The binder covers a run of β-strands on its target, a TonB-dependent receptor from Bacteroidota, where hydrophobic side chains and exposed backbone lie among largely acidic loops. The target sequence, which may be a single domain of the receptor, is: MNSCEVEHFYEAEITVVNDQGEPMPDFTVETTVEVDADYEPYREGVTNDMGKVSFSYYNVAILKVKACLICDPTTDNEDEIYGEALIVLEEDKIVPITVVVY

The starting design is a helical minibinder of 67 residues: SEMRKKALKFLKKLERIAKKVMNGGAVIEEIEEVMKEIEEEDFPPALKQQLISQAMQIMKLNAKRNN

The two are predicted to dock like this:
């Protein structure tokens, strides 16, 4: 039994895959937003054995997603497998997105 | 790499289009043009599918706001 109030949920299920479509565990996934959110939408997590990580948010947003394995700031991402994607969150929906790293 | 730079450029374009939708702008032709450009690129299928899926999310957002 879910909420007794009129509350909404906003979720993203992020799957990280390589350029062959194979899931990539142990990747760091980071979400940020550039626009007018009334909340801090930063989330960070690590993909599980199925290449998945999920985040919950407080409202709709357009998110930038980054995925990297080591995320070493000294290497400028040039020497690591890396990917980016965009998510448009929806009210009362788990939005699935696939991020390709290459 | 050159592929990564081009993919990131498409993502930035899609982000700008999404912001236009949020501001009530007309974007259908712009989204369709971007999707055509993505299809013309020699991206791995998984990456092409990612970019197209994101463009479709923006089309869905546009339809919802202009409904």
């Amino acid at each position: 039994m879910n909420s007794c109030e009129v509350e909404h949920f906003y979720e993203a299920e992020i799957t990280v895959v390589n350029d062959q479509g194979e899931p990539m565990p142990d990747f760091t996934v980071e979400t940020t937003v550039e626009v007018d959110a009334d909340y801090e939408p930063y989330r960070e997590g690590v993909t599980n054995d199925m290449g998945k990580v999920s985040f919950s948010y407080y409202n709709v947003a357009i998110l930038k997603v980054k995925a990297c394995l080591i995320c070493d700031p000294t290497t400028d991402n040039e020497d690591e497998i890396y990917g980016e994607a965009l998510i448009v969150l929806e009210e009362d929906k788990i939005v699935p997105i696939t991020v390709v790293v290459y | 790499s050159e592929m990564r730079k081009k993919a990131l450029k498409f993502l930035k374009k899609l982000e700008r289009i999404a912001k236009k939708v949020m501001n009530g702008g007309a974007v259908i032709e712009e989204i369709e043009e971007v999707m055509k450009e993505i299809e013309e690129e020699d991206f791995p299928p998984a990456l092409k599918q990612q970019l197209i899926s994101q463009a479709m999310q923006i089309m869905k957002l546009n339809a919802k706001r202009n409904n």

All structures and binding outcomes here come from computation, and none has been measured. Each variant is compared with the parent sequence, meaning the best design so far, and its substitutions carry forward only if it improves on that parent.

Do L11Q, Q50L and Q57I hurt or help binding? Binder Leu11 rests on target Glu84 and Ala85, while the two glutamines hydrogen-bond to the target backbone, Gln50 at Glu84 and Val100, Gln57 at Val88. The substitutions are predicted to hurt greatly. The new Gln11 bonds to the Glu84 backbone, but Leu50 and Ile57 offer only packing. Lost backbone bonds are a plausible cause, though no single substitution can be blamed.

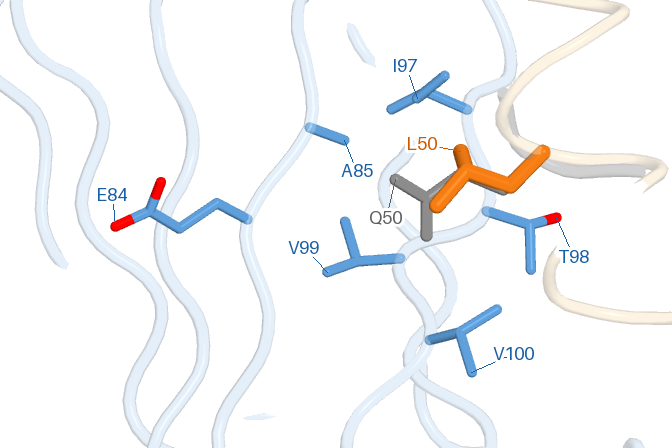
Q50L beside target Glu84, Ala85 and Val100, with the old side chain gray, the new one orange and target residues blue. Only one of the repeated predictions is pictured each time, with dashes for its possible hydrogen bonds; the description keeps to bonds found in a majority of the models.

Is the variant with R4W, Q50V and L61M a stronger binder than the parent sequence? Binder Arg4 bonds to the backbone of target Asn77, Glu80 and Tyr102, Gln50 bridges two target strands, and Leu61 touches target Val88. No, it is predicted to be far weaker. No reliable bound arrangement emerges, so the removal of two hydrogen-bonding side chains is only a suspected cause.

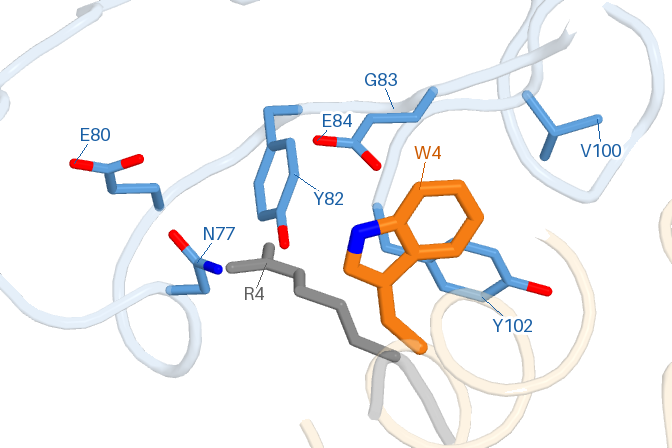
R4W with target Asn77, Glu80, Tyr82 and Tyr102.

Does K60A make the binder stickier? Binder Lys60 forms a salt bridge with target Glu90 but also lies near target Lys93. No, it is modelled as about equally sticky. Alanine makes no lasting contact, and giving up an attraction and a repulsion together may roughly balance.

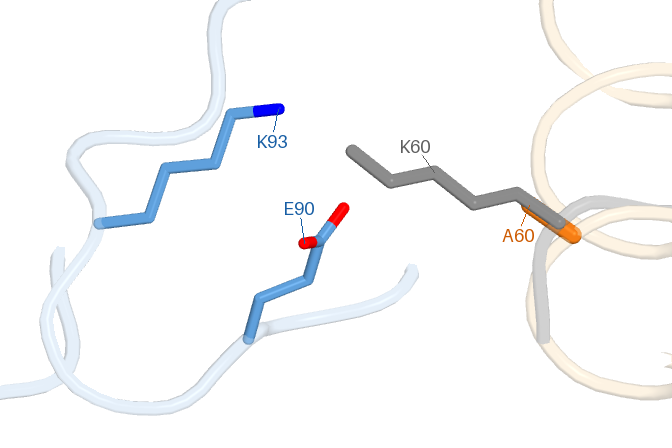
K60A with target Glu90 and Lys93.

Does Q57N bring about stronger binding? Binder Gln57 lies against target Val88 and bonds to its backbone. No, predicted binding roughly matches the parent sequence. The shorter asparagine loses steady contact with the target, suggesting that this hydrogen bond contributes little.

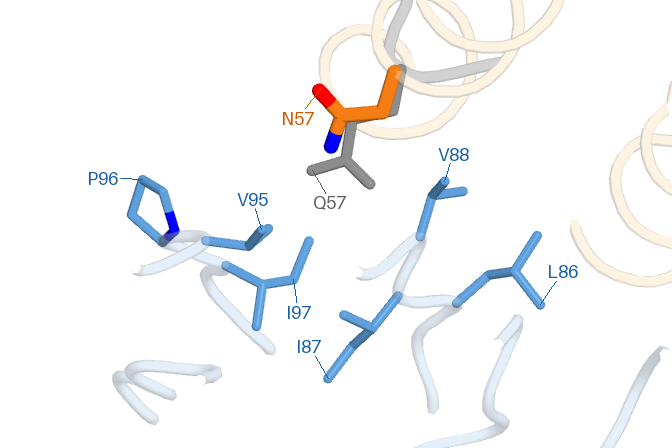
Q57N near target Ile87, Val88 and Ile97.

Do L14I, A18I and L47H cost anything in binding? Binder Leu14 grazes target Leu86, Ala18 meets target Ile62, and Leu47 sits on target Val100 and Tyr102. Yes, much of the predicted binding is lost. The new residues keep those partners and His47 adds target Asp19, but binder Met3, Arg4 and Pro44 each lose packing. Polar histidine may suit this hydrophobic spot poorly, although the isoleucines could share the blame.

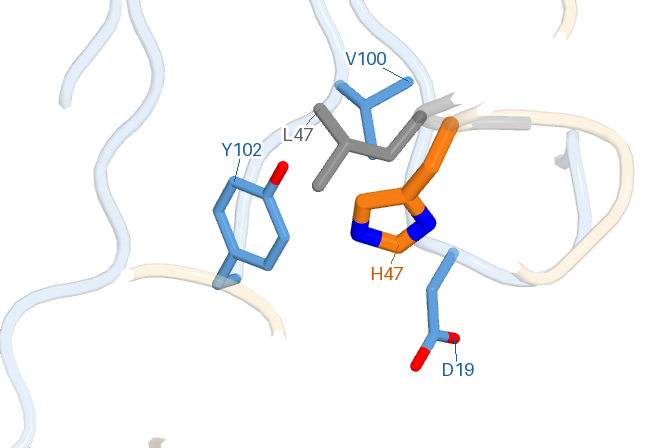
L47H among target Asp19, Val100 and Tyr102.

What do L11E, L14R and L61M do to the strength of the complex? These binder leucines lie, respectively, on target Glu84 and Ala85, at the edge of Leu86, and on Val88. They weaken it in the prediction. Arg14 gains a salt bridge to target Glu34 and Met61 meets target Ile62, but Glu11 puts a negative charge beside Glu84. That repulsion may outweigh the gains.

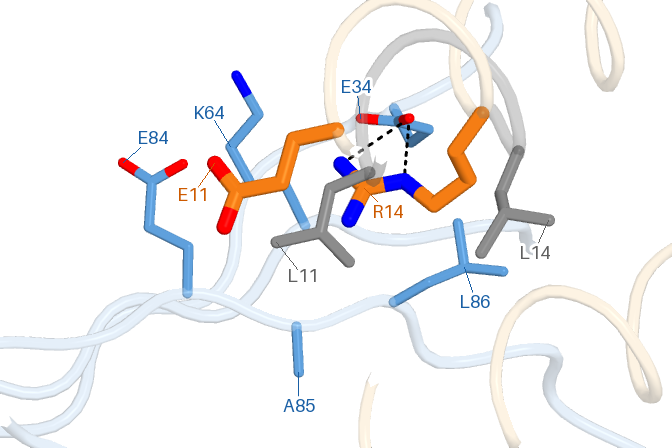
L11E and L14R with target Glu34, Glu84 and Leu86.

Does A18S, where the binder's first helix meets target Ile62, hurt or help? Neither, according to the model. Serine keeps the contact, probably because it is nearly as small as alanine.

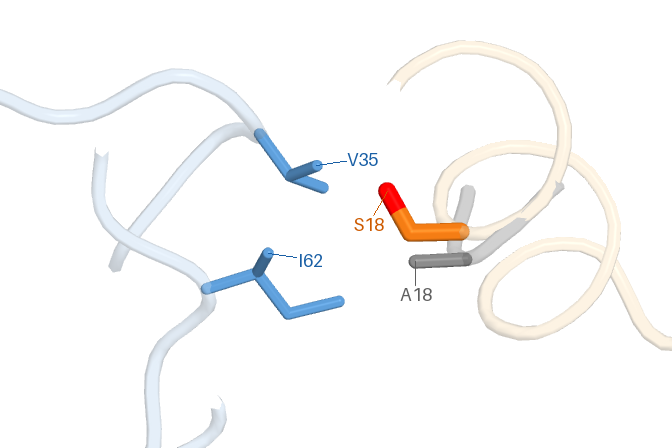
A18S near target Val35 and Ile62.

Is the L47F variant a stronger binder? Leu47, in the binder's third helix, nestles against target Val100 and Tyr102. No, it is predicted to be weaker. Phenylalanine touches the same pair, while binder Arg4 loses its packing against target Tyr82. Since this substitution comes alone, it suggests that the site needs a particular shape as well as hydrophobicity.

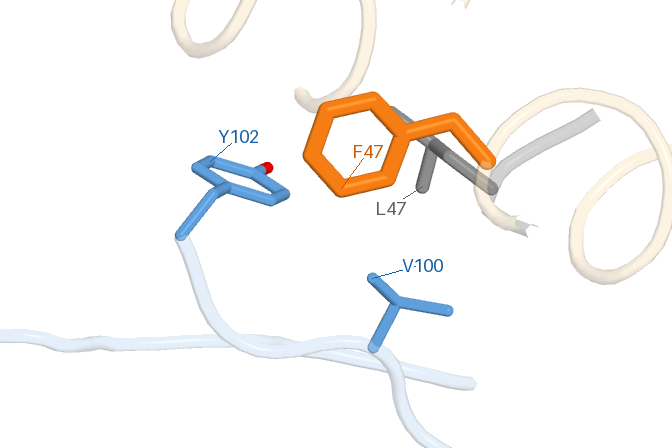
L47F against target Val100 and Tyr102.

Do Q54E, Q57M and K60R make the binder stickier? Binder Gln54 contacts target Ala85, Leu86 and Ile97, Gln57 bonds to target Val88, and Lys60 pairs with target Glu90. Yes, it is predicted to be stickier, and this variant becomes the parent sequence. Glu54 preserves the old contacts, including a bond to the Leu86 backbone, and Arg60 keeps the salt bridge. Met57 trades a hydrogen bond for packing across both Val88 and Ile97. That broader hydrophobic contact could explain the gain, but its share is not isolated.

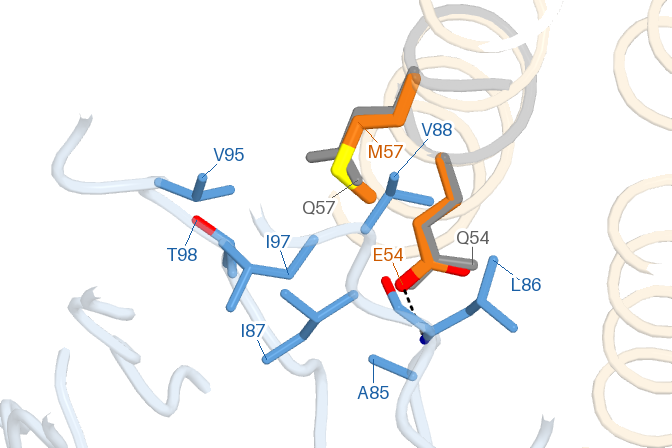
Q54E and Q57M with target Ala85, Leu86, Val88 and Ile97.

Do M3Y, L11F and A46L bring about stronger binding? Binder Met3 leans on target Tyr102, Leu11 covers target Glu84 and Ala85, and Ala46 skims the target loop around Asp19. No, computed binding weakens. Tyr3 and Leu46 make only glancing contact, and Phe11 loses Ala85. Binder Leu8 and Glu15 also lose packing, so the extra bulk may unsettle the first helix.

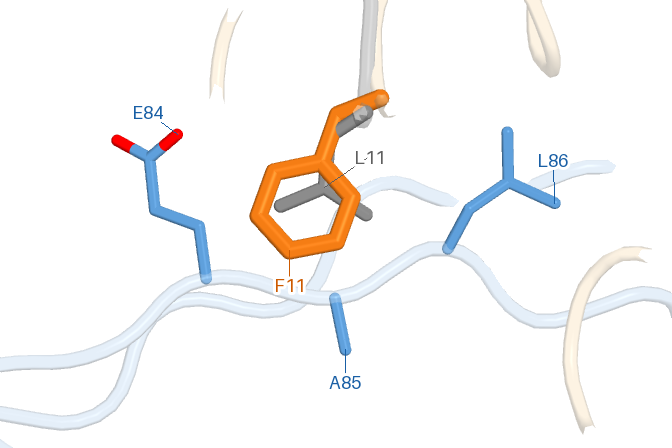
L11F beside target Glu84, Ala85 and Leu86.

Does K19Y cost any binding? Binder Lys19 rests against target Val35. No, predicted binding improves, and Tyr19 joins the parent sequence. The ring reaches target Ile62 as well as Val35, and it probably covers these hydrophobic side chains better than a flexible, charged lysine does.

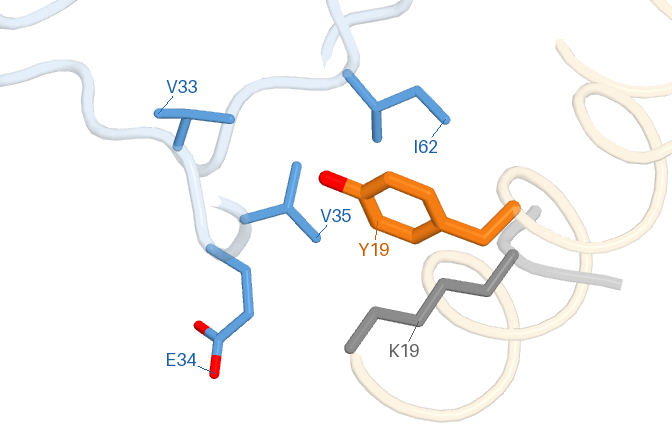
K19Y with target Glu34, Val35 and Ile62.

What do L47F, S53H and E54L do to the complex? Binder Leu47 sits on target Val100 and Tyr102, Ser53 brushes target Ile97, and Glu54 bonds to the backbone of target Leu86. They sharply reduce its predicted strength. The model cannot place the binder with confidence, leaving no contacts to interpret. L47F has already proved unfavorable alone, and a leucine at 54, whose side chain cannot hydrogen-bond, may add to the harm.

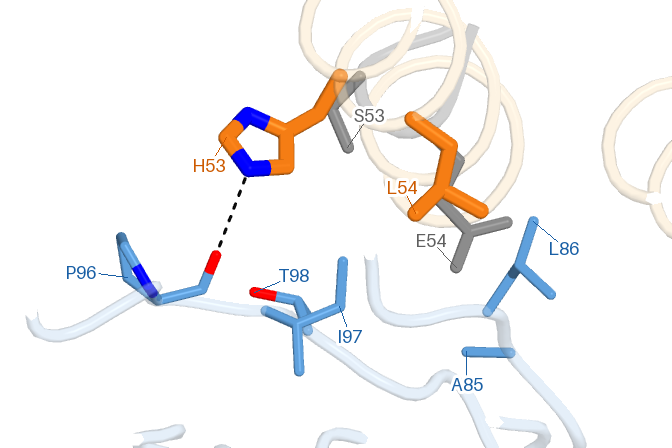
E54L and S53H near target Ala85, Leu86 and Ile97.

Is the variant with R4K, L8V and Y19F a stronger binder? Binder Arg4 engages target Glu80, Tyr82 and Tyr102, Leu8 touches target Glu84, and Tyr19 covers target Val35 and Ile62. No, it is predicted to be about equivalent. Lys4 keeps both tyrosines and the backbone bond to Tyr102, Val8 only grazes Glu84, and Phe19 keeps the ring's partners while adding target Glu34. These conservative changes appear to preserve what matters.

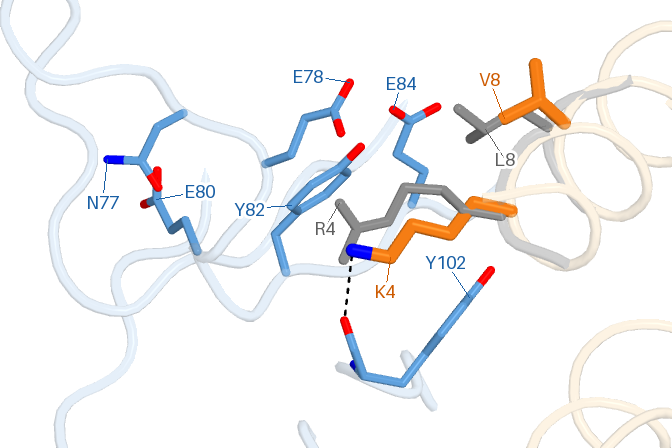
R4K and L8V with target Glu80, Tyr82, Glu84 and Tyr102.

Do P44Y and R65L make the binder stickier? Pro44, in a binder loop, touches target Asp19, while binder Arg65 has no lasting partner on the target. Yes, it is modelled as stickier, and both substitutions enter the parent sequence. Tyr44 spans target Asp19 and Tyr102, and binder Arg4 shifts its hydrogen bonding from target Glu80 to Tyr82. Leu65 makes no steady contact, so the new ring is the likelier cause, though it is not tested alone.

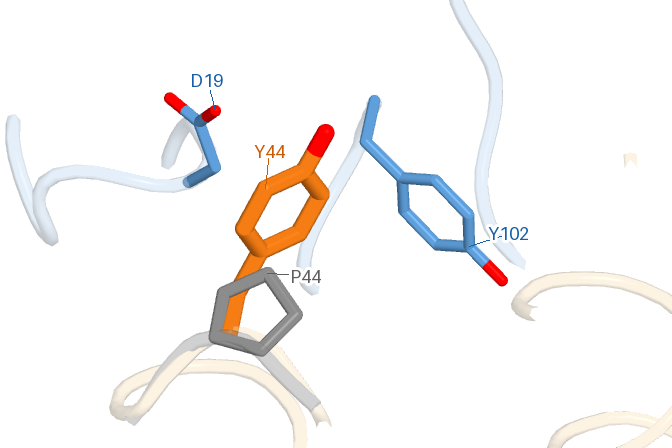
P44Y with target Asp19 and Tyr102.

Does Y44F hurt or help, given that binder Tyr44 lies against target Asp19 and Tyr102? Neither, as predicted binding stays about level. Phenylalanine keeps both contacts, which suggests that the hydroxyl is dispensable.

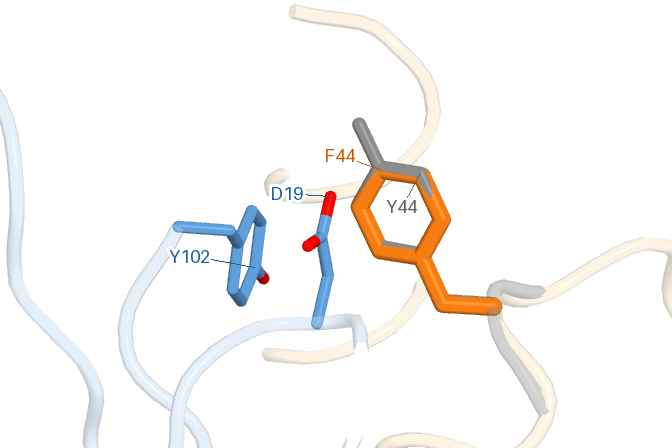
Y44F with target Asp19 and Tyr102.

Is the variant with A7L, L14A and L47I a stronger binder? Binder Ala7 and Leu14 just reach target Tyr102 and Leu86, respectively, and Leu47 sits on target Val100 and Tyr102. No, it is predicted to be weaker. Leu7 now presses on Tyr102, Ala14 stays marginal and Ile47 keeps its partners, but binder Arg4 loses its bond to the side chain of target Tyr82. Crowding near Tyr102 or the altered branching at 47 could be responsible.

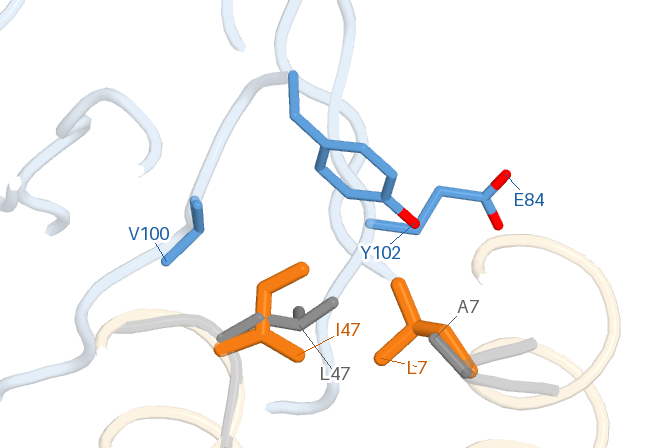
L47I and A7L near target Glu84, Val100 and Tyr102.

Does I58Y bring about stronger binding? Binder Ile58 only skirts target Leu86 and Val88. No, computed binding is similar to that of the parent sequence. Tyr58 settles on Val88, but binder Met57 loses that same contact, so one interaction seems simply to replace another.

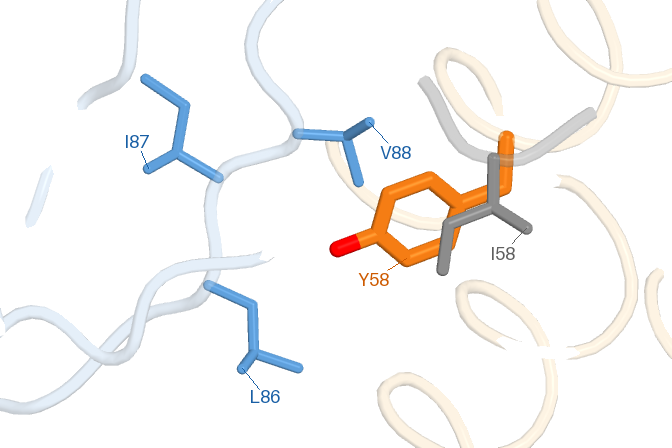
I58Y beside target Leu86, Ile87 and Val88.

Do Y19F, K20R and Y44S cost anything? Binder Tyr19 touches target Ile62, Lys20 has no regular target contact, and Tyr44 spans target Asp19 and Tyr102. Yes, predicted binding falls steeply. Phe19 shifts to target Val35, Arg20 stays unengaged, and Ser44 hydrogen-bonds to Asp19 but leaves Tyr102. Binder Arg4 also loses its bonds to target Tyr82. Because an earlier variant tolerates Phe19, the missing ring at 44 is the leading suspect.

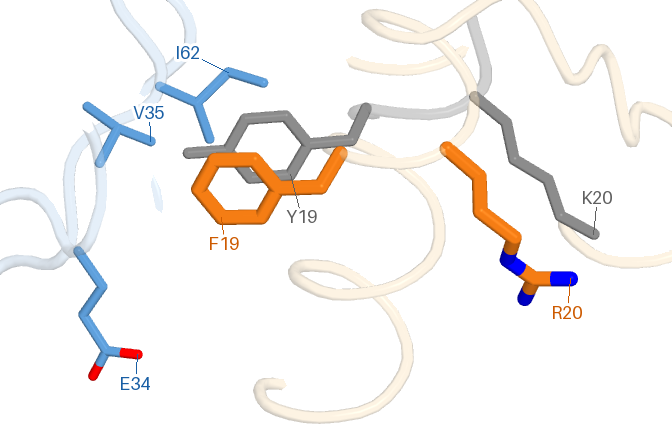
Y19F and K20R near target Glu34, Val35 and Ile62.

What do R4Q, E54N and L61Y do to binding? Binder Arg4 bonds to target Tyr82 and Tyr102, Glu54 contacts target Ala85, Leu86 and Ile97, and Leu61 rests on target Val88. They are predicted to weaken it. Tyr61 keeps Val88 and Gln4 still touches both tyrosines, but the bonds to Tyr82 are gone and the shorter Asn54 scarcely reaches its partners. Lysine at 4 manages without Tyr82 bonds in an earlier variant, so lost reach at 54 may matter more.

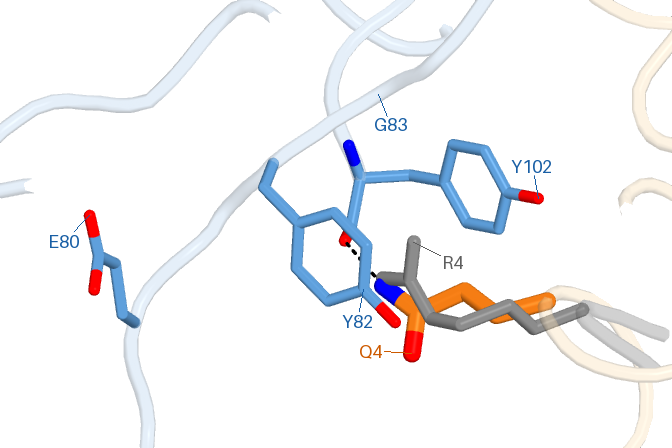
R4Q with target Glu80, Tyr82 and Tyr102.

The best design carries K19Y, P44Y, Q54E, Q57M, K60R and R65L, and is predicted to bind far better than the start, with a confidently modelled interface: SEMRKKALKFLKKLERIAYKVMNGGAVIEEIEEVMKEIEEEDFYPALKQQLISEAMMIMRLNAKLNN

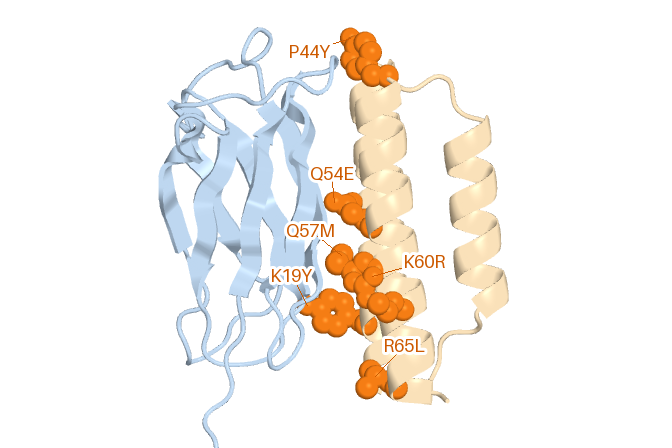
The final complex, with the target pale blue, the binder pale orange and the side chains that differ from the start as orange spheres.

What, then, does this target want from a binder? The predictions favor polar side chains long enough to reach its exposed backbone: binder Gln50 for target Glu84 and Val100, glutamate or glutamine at 54 for target Leu86, and arginine or lysine at 4 for target Tyr102. Around these they favor fitted hydrophobic packing, with binder Leu11 on target Glu84 and Ala85, Leu47 on target Val100 and Tyr102, and Met57 by target Val88. Aromatic rings suit binder position 19, over target Ile62, and position 44, against target Asp19 and Tyr102.

The predictions disfavor phenylalanine at binder position 47. On the less certain evidence of combined substitutions, they also disfavor histidine or isoleucine there, polar or aromatic residues at 11, hydrophobic residues at 50 or 54, a shorter side chain at 54, and serine at 44.